Minibinder mutations against 2-amino-4-hydroxy-6-hydroxymethyldihydropteridine diphosphokinase

Target sequence: MNSTPAVLALGANLGDPMAALKGAIAALSQHPKIVITSVSSIYQTDPVGGPEQGAYLNAVLLAQTTLTAHALLDAVHEIENTWFRTREVRWGPRTLDIDVITFGELIATDEVLTLPHPRAQEREFVLVPWLEIDPAAMLPGVGPVRELPAAKSFEGVRLIQALPFAELQP

Starting binder sequence: GLVERARRILSVTAEDIQAMSDAEERAYARARVELRLDIHDLMARGPTGEVKAIVRELLAVRREYAPEHPAVRDQEEFLAQ

Predicted structure:
């Protein structure tokens, strides 16, 4: 087998966050070594630093990739940077985050990469959208996502838009 | 039952969601995830005649409201067993 399942979490909070999420999904779908297999609905979470920072919009994607874990990280960073360059001056606020949550069952840590994402198990805005599209989701080294406290709360996330999967699958 | 829940939850439109309060949007998020978990648990019981009859109805609901959703293929494959 030459492809690896990966879970990606998207977040955007400034400018037009819906356009940022849709642009990121489109860019990931166009990458020759990434196949998006599922996209969650769009959820909203309150900003950590208060209302002046705007609310976050979040989604989770399931993908298959022939990239290595580090190459996938580089690819998502390039998509973030390209979005940033085409919308704002280089030193402006970042408006799009793409996190690699899992890469197969890999548990790894080095200077640039920690897998699974070290804070995923605490984040409703990762776990809730992930369960929506994969009820059998597993967090390597931790266990079934459905059993995690942050996956059962629903107090910090609101579903604001269902995305049609057909627009994102070939 | 489960089929009635699926119809109520999956028939919600984008316009319906835009009209929801914050509390309703949180409750809707919970309802959608719980529906996915309950359908998953049903299908995990195996492709018996009783389970297949319910899945057949659930597939009809999905075809009505979200025919391109990947769950359609999963449910079709389950029913073929």
């Amino acid at each position: 087998m030459n492809s690896t399942p990966a879970v990606l979490a998207l977040g955007a909070n400034l400018g037009d966050p819906m356009a940022a999420l849709k642009g990121a999904i489109a860019a990931l779908s166009q990458h020759p070594k990434i196949v998006i297999t599922s996209v969650s609905s769009i959820y909203q979470t309150d900003p950590v630093g208060g209302p002046e920072q705007g609310a976050y919009l979040n989604a989770v994607l399931l993908a298959q990739t022939t990239l290595t874990a580090h190459a996938l990280l580089d690819a998502v960073h390039e998509i973030e940077n390209t979005w940033f360059r085409t919308r704002e001056v280089r030193w402006g606020p970042r408006t799009l985050d793409i996190d690699v949550i899992t890469f197969g069952e890999l548990i790894a840590t080095d200077e640039v990469l920690t897998l699974p994402h070290p804070r995923a198990q605490e984040r409703e805005f990762v776990l809730v959208p992930w369960l929506e599209i994969d009820p059998a989701a597993m967090l390597p080294g931790v266990g079934p996502v459905r059993e995690l406290p942050a996956a059962k709360s629903f107090e910090g996330v609101r579903l604001i838009q269902a995305l049609p999967f057909a627009e994102l699958q070939p | 039952g489960l089929v009635e829940r699926a119809r109520r939850i999956l028939s919600v439109t984008a316009e319906d969601i835009q009209a929801m309060s914050d509390a309703e949007e949180r409750a809707y998020a919970r309802a959608r995830v719980e529906l996915r978990l309950d359908i998953h648990d049903l299908m995990a019981r195996g492709p018996t005649g009783e389970v297949k009859a319910i899945v057949r109805e659930l597939l009809a609901v999905r075809r009505e409201y979200a025919p391109e959703h990947p769950a359609v293929r999963d449910q079709e494959e389950f029913l073929a067993q």

The target was 2-amino-4-hydroxy-6-hydroxymethyldihydropteridine diphosphokinase from Actinomycetota, an enzyme of folate biosynthesis, and the binder was an 81-residue helical miniprotein. The site lay mostly in the C-terminal part of the target. It included a strand carrying Arg158, Leu159 and Ile160, a helical stretch with Leu131 and Glu132, loops bearing Pro135 and Phe154, and the nearby Tyr43 and Arg146.

The starting binder laid its third helix across this surface. Binder residues Asp22 to Tyr28 faced the strand, Ala29 to Val33 occupied the middle near the target's Phe154, and Arg36 to Asp41 ran past the target's Pro135 and Arg146. Outside that helix, the binder's Ile17 touched the strand, and its Glu68, His69 and Pro70 met the target's Phe165 and Ala166.

Nothing was measured in the lab, and every structure and outcome here came from computation. Each step made one mutation in the best design so far and was compared with that design.

The first step, R62H, was predicted to improve binding. Position 62 sat in the binder's fourth helix, and neither arginine nor histidine made a lasting contact with the target there. The mutation replaced a long, positively charged side chain with a shorter, mostly neutral ring. It may have acted through the binder's own packing or overall charge, but the contacts did not explain the gain. His62 was carried forward.

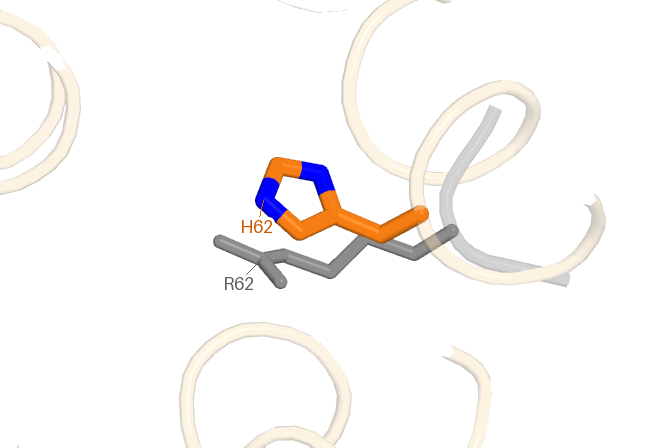
R62H, with no target residue near enough to draw; in the close-ups the old side chain is gray, the new one orange and target residues blue. Throughout, dashed lines are the polar contacts of just the one model drawn; the text counts only contacts that most of the models share.

With E25I, computed binding went down. The binder's Glu25, in the third helix, had lain against the target's Arg158 and formed a salt bridge with it, while its backbone hydrogen-bonded to the backbone of Leu159. Isoleucine touched both target residues but made neither polar interaction. The binder's Ile17, Arg26 and Ala29 also lost their contacts with the target's Leu159, Arg158 and Tyr43, respectively. Nonpolar contact was apparently a poor substitute for the charge pair, and the surrounding interface seemed to loosen without it. Glu25 stayed.

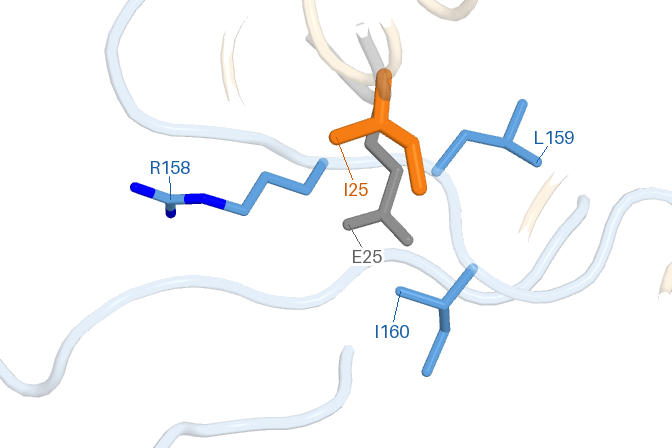
E25I beside the target's Arg158, Leu159 and Ile160.

I9T left computed binding about where it was. The position belonged to the binder's first helix, and neither the isoleucine nor the smaller, more polar threonine had a steady partner on the target. The mutation was not kept.

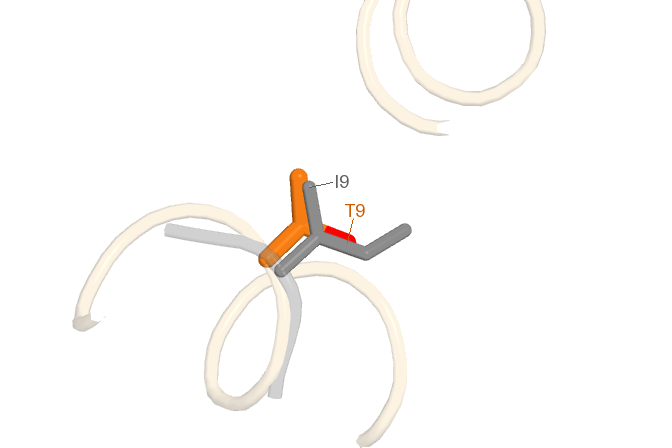
I9T, with no target residue within drawing distance.

P70T also scored about level with the best design so far. Pro70, in the binder's fifth helix, rested on the target's Ile133 in that design, having touched Phe165 in the starting model. Threonine lay against the target's Ser38 instead. Giving up the rigid ring for a small hydroxyl-bearing side chain seemed to trade one peripheral contact for another of similar worth, and proline was retained.

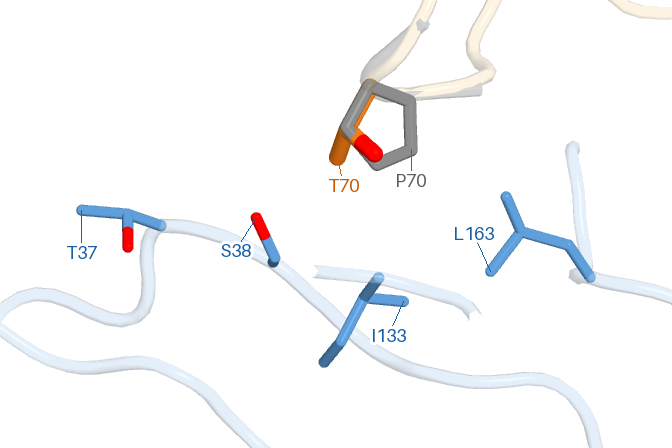
P70T with the target's Thr37, Ser38, Ile133 and Leu163.

P70L, at the same position, produced no clear predicted change. Leucine lost the contact with the target's Ile133 and only grazed Thr37 and Ser38. Since both a polar and a hydrophobic replacement were tolerated, the packing of proline on Ile133 probably contributed little. Leucine was not adopted.

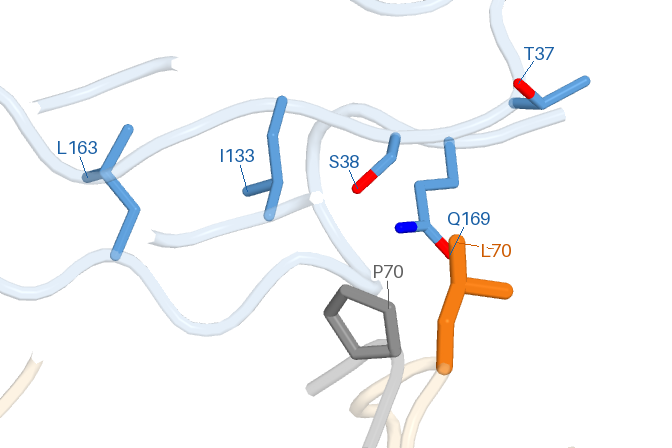
P70L among the target's Thr37, Ser38, Ile133, Leu163 and Gln169.

R26K made little difference to predicted binding. The binder's Arg26, in the third helix, lay against the target's Glu155 and Arg158, which brought two positive charges close together. Lysine kept both contacts and added a hydrogen bond to the backbone of Glu155, though it was still a positive residue beside Arg158. The two long basic side chains appeared interchangeable, and the added hydrogen bond brought no evident benefit. Arg26 remained.

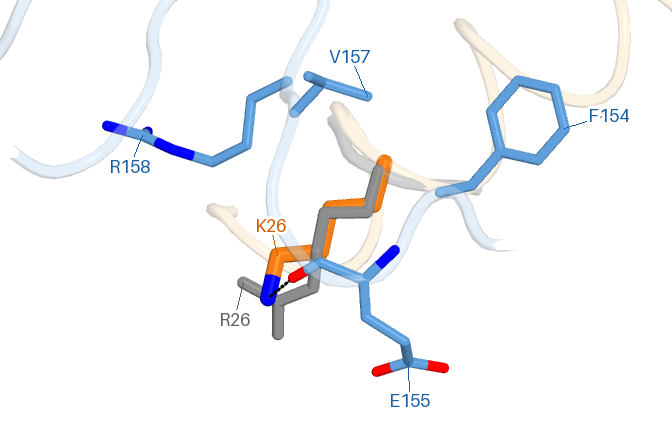
R26K near the target's Phe154, Glu155, Val157 and Arg158.

E25D brought a large predicted loss. Aspartate preserved the negative charge of the binder's Glu25, still touched the target's Arg158 and kept the backbone hydrogen bond to Leu159, but the salt bridge was gone. With one methylene fewer, the side chain probably could not place its carboxylate against the arginine. Both replacements at this position lost that bridge, suggesting that reach mattered as well as charge. Aspartate also favors helices less than glutamate or isoleucine, which may help explain why it fared worse than E25I. The mutation was dropped.

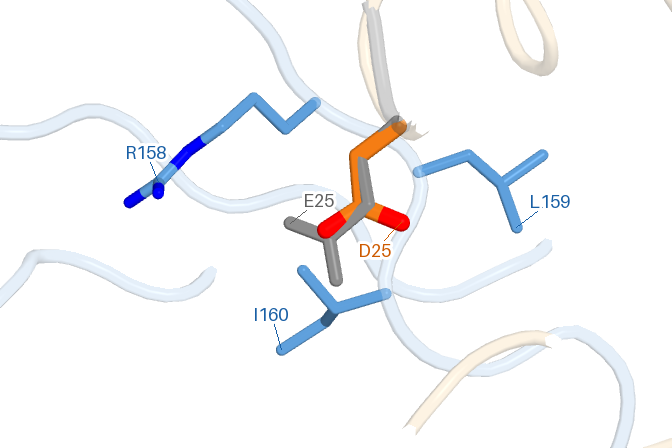
E25D next to the target's Arg158, Leu159 and Ile160.

Computed binding fell steeply with V33W. The binder's Val33 sat in the middle of the third helix, nestled against the target's Leu131, Glu132 and Phe154. With tryptophan, the complex could not be modelled with confidence, so there were no new contacts to interpret. A likely reason was that the bulky indole did not fit a space suited to valine and kept the helix from settling on the target. Valine was kept.

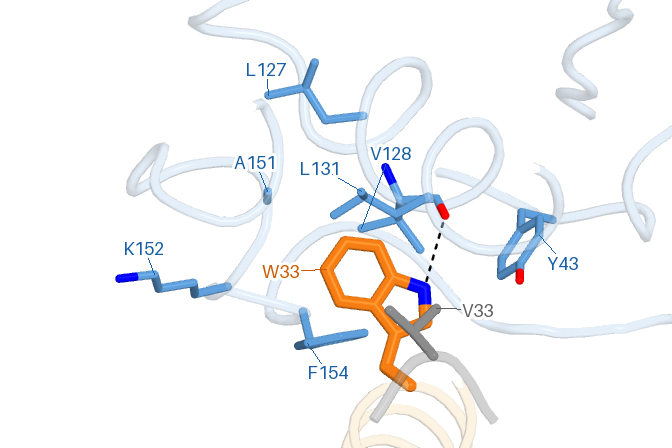
V33W with the target's Tyr43, Leu127, Val128, Leu131, Ala151, Lys152 and Phe154.

R32H was roughly neutral for predicted binding. The binder's Arg32, also in the third helix, formed a salt bridge with the target's Glu132 and leaned on Leu159. Histidine touched both residues without the bridge. Elsewhere, the binder's Ala29 gained contact with Leu159, and its Arg36 lost a hydrogen bond to the backbone of Glu132. Either the new packing offset the lost polar interactions or they had been worth little. This salt bridge thus looked more dispensable than the one made by Glu25. The mutation was not carried forward.

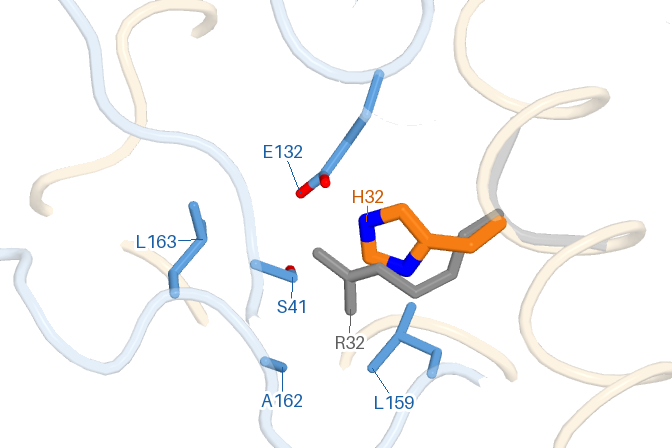
R32H amid the target's Ser41, Glu132, Leu159, Ala162 and Leu163.

R30Y scored far below the best design so far. The binder's Arg30, near the middle of the third helix, lay along the target's Phe154 and hydrogen-bonded to the backbone of Ser153. Tyrosine kept contact with Phe154 but lost the hydrogen bond, and a new contact between the binder's Glu68 and the target's Pro164 did not make up the difference. The stiff aromatic side chain probably could not direct a donor at the backbone as the flexible arginine did. Arg30 stayed in place.

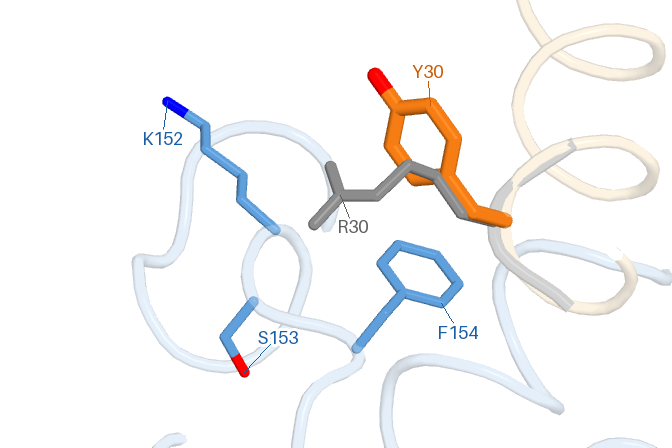
R30Y by the target's Lys152, Ser153 and Phe154.

H40V was predicted to impair binding severely. The binder's His40, farther along the third helix, rested on the target's Pro135, and valine still touched that residue, so the contacts alone did not account for the loss. A flat imidazole may cover a proline ring better than a short branched side chain can, and valine is also a relatively poor helix former. Histidine was retained.

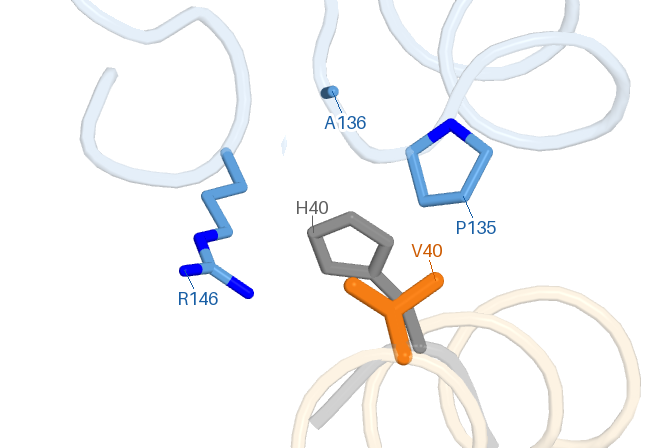
H40V with the target's Pro135, Ala136 and Arg146.

With R30L, computed binding went down sharply, and no reliable placement of the binder emerged. Leucine suits a helix and could in principle lie against the target's Phe154, but its side chain has no donor to replace the hydrogen bond from the binder's Arg30 to the backbone of Ser153. Hydrophobic character alone seemed insufficient here, and the mutation was discarded.

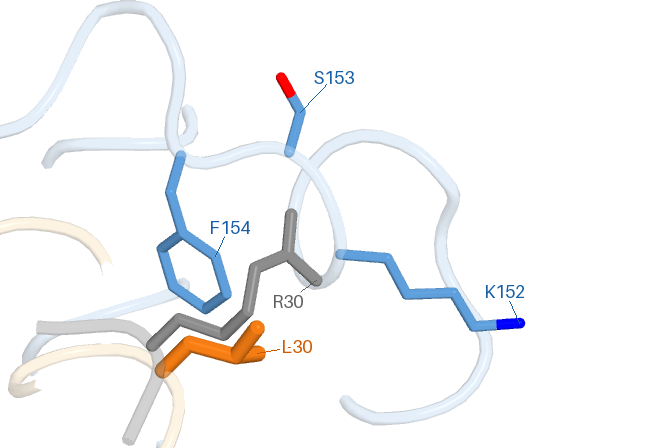
R30L alongside the target's Lys152, Ser153 and Phe154.

R30F led to a large predicted loss as well, again without a trustworthy model of the complex. Phenylalanine offered an aromatic partner for the target's Phe154 but neither the charge nor the hydrogen bonding of arginine. Together with the tyrosine result, this suggested that a ring at binder position 30 could not replace the link to Ser153. The design kept Arg30.

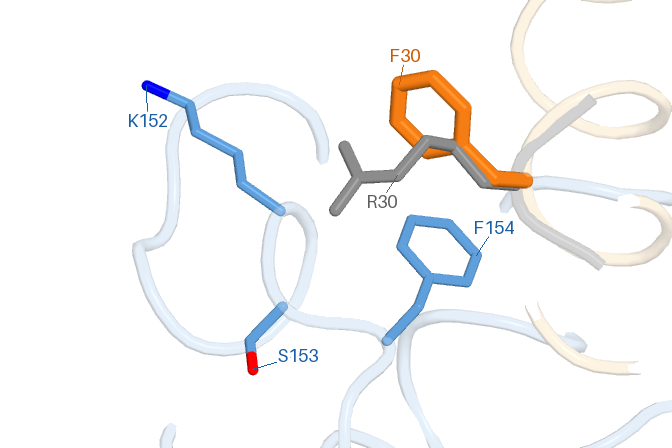
R30F near the target's Lys152, Ser153 and Phe154.

Y28F left predicted binding essentially unchanged. The binder's Tyr28, in the third helix, packed against the target's Leu159, and phenylalanine did the same. The ring apparently supplied the contact, with little help from the hydroxyl, as would suit a purely nonpolar partner. Tyrosine stayed.

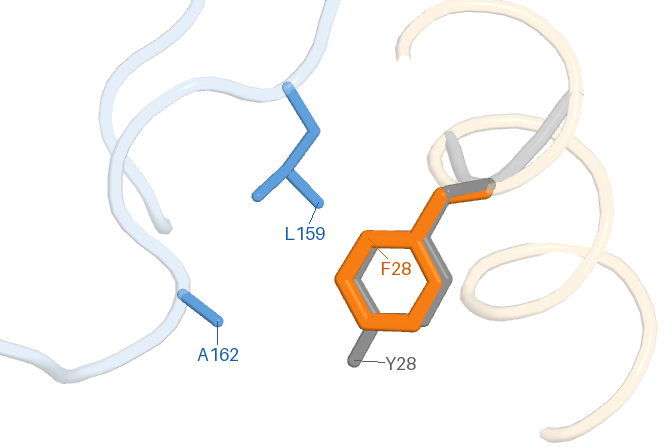
Y28F beside the target's Leu159 and Ala162.

V33G scored well below the best design so far, a large drop that left the binder's position uncertain. Glycine removed the side chain with which the binder's Val33 had met the target's Leu131, Glu132 and Phe154, and it also tends to destabilize helices. Since tryptophan had been similarly damaging, the position probably needed a nonpolar side chain of modest size, enough to fill the space without crowding it. Val33 was retained.

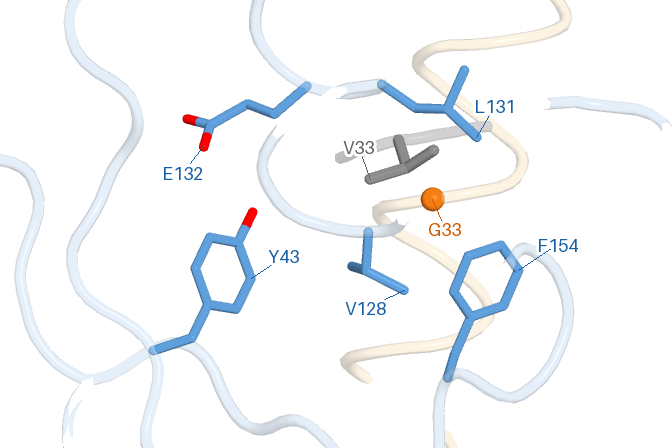
V33G with the target's Tyr43, Val128, Leu131, Glu132 and Phe154.

E68T had no clear effect on computed binding. The binder's Glu68 lay in a loop at the edge of the interface and touched the target's Ala166. Threonine maintained that contact, so neither the length nor the negative charge of glutamate seemed necessary. The mutation was not kept.

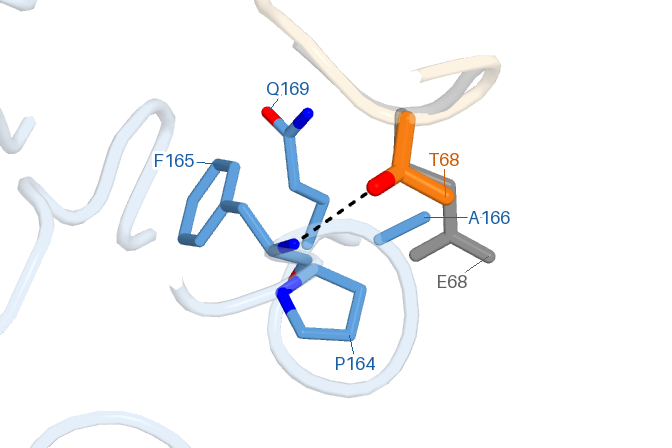
E68T next to the target's Pro164, Phe165, Ala166 and Gln169.

R30N gave a predicted loss, though a smaller one than the other replacements of the binder's Arg30. Asparagine still touched the target's Phe154 but made no hydrogen bond to Ser153, and the binder's Ile17 lost contact with the target's Leu159. A small polar group may have been easier to accommodate than a ring or a leucine, yet it was probably too short to reach the backbone. Arginine remained at this position.

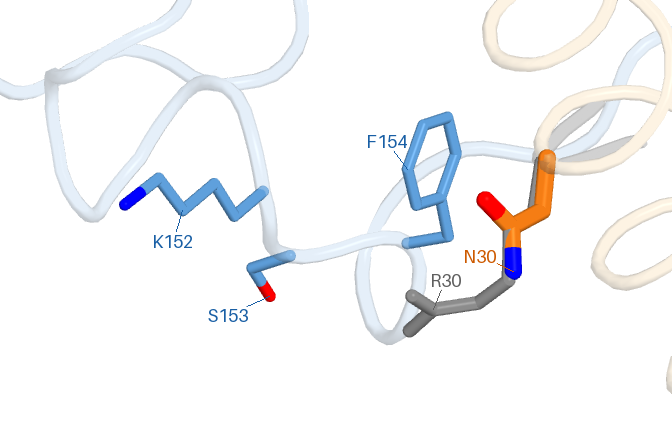
R30N facing the target's Lys152, Ser153 and Phe154.

With R36Q, computed binding went up. The binder's Arg36, in the third helix, had packed against the target's Pro135 and hydrogen-bonded to the backbone of Glu132. Glutamine kept the Pro135 contact and gave up the hydrogen bond, while the binder's His69 formed one to the backbone of the same Glu132. The binder's Pro70 also gained contact with the target's Ser38, and its Ile17 lost contact with Leu159. The shorter, neutral side chain may have made room for the segment around His69 to settle closer to the target. Gln36 was carried forward.

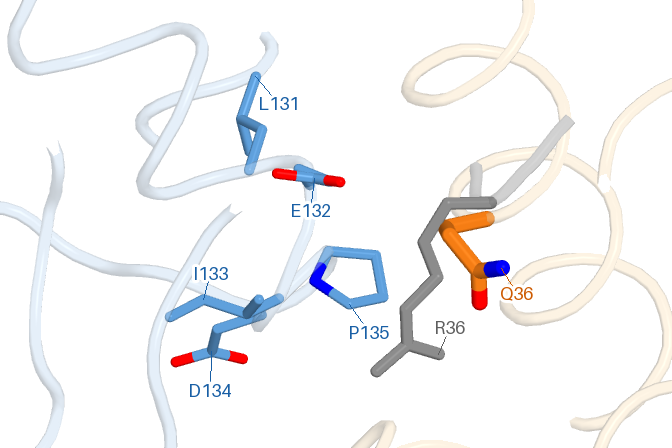
R36Q with the target's Leu131, Glu132, Ile133, Asp134 and Pro135.

The best design overall was R62H+R36Q. It scored far above the starting binder, and its interface was predicted with confidence.

Final binder sequence: GLVERARRILSVTAEDIQAMSDAEERAYARARVELQLDIHDLMARGPTGEVKAIVRELLAVHREYAPEHPAVRDQEEFLAQ

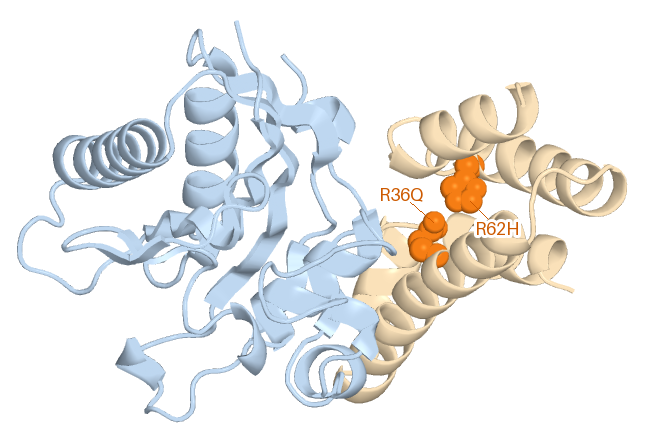
The whole final complex, with the target in pale blue, the binder in pale orange and the side chains that differ from the start as orange spheres.

The predictions favored a binder whose third helix carried the interface through Glu25, Arg30, Val33 and His40. Position 25 needed an acid long enough to pair with the target's Arg158. Position 30 needed a long, flexible donor that could lie along the target's Phe154 and reach the backbone of Ser153. Position 33 called for a compact hydrophobic side chain against the target's Leu131, Glu132 and Phe154, and position 40 did better with histidine than with valine over the target's Pro135. The salt bridges from the binder's Asp22 and Asp41 to the target's Arg158 and Arg146 appeared in both the starting and final models, but those positions were never varied.

The predictions also favored glutamine over arginine at position 36, with the binder's His69 bonding to the target's Glu132 backbone, and histidine at position 62 for reasons the contacts did not reveal. Binder positions 9, 26, 28, 32, 68 and 70 tolerated the replacements tried. The changes to avoid, by these predictions, were a shorter or nonpolar side chain at 25, an aromatic, aliphatic or short polar one at 30, a very large or absent one at 33, and valine at 40.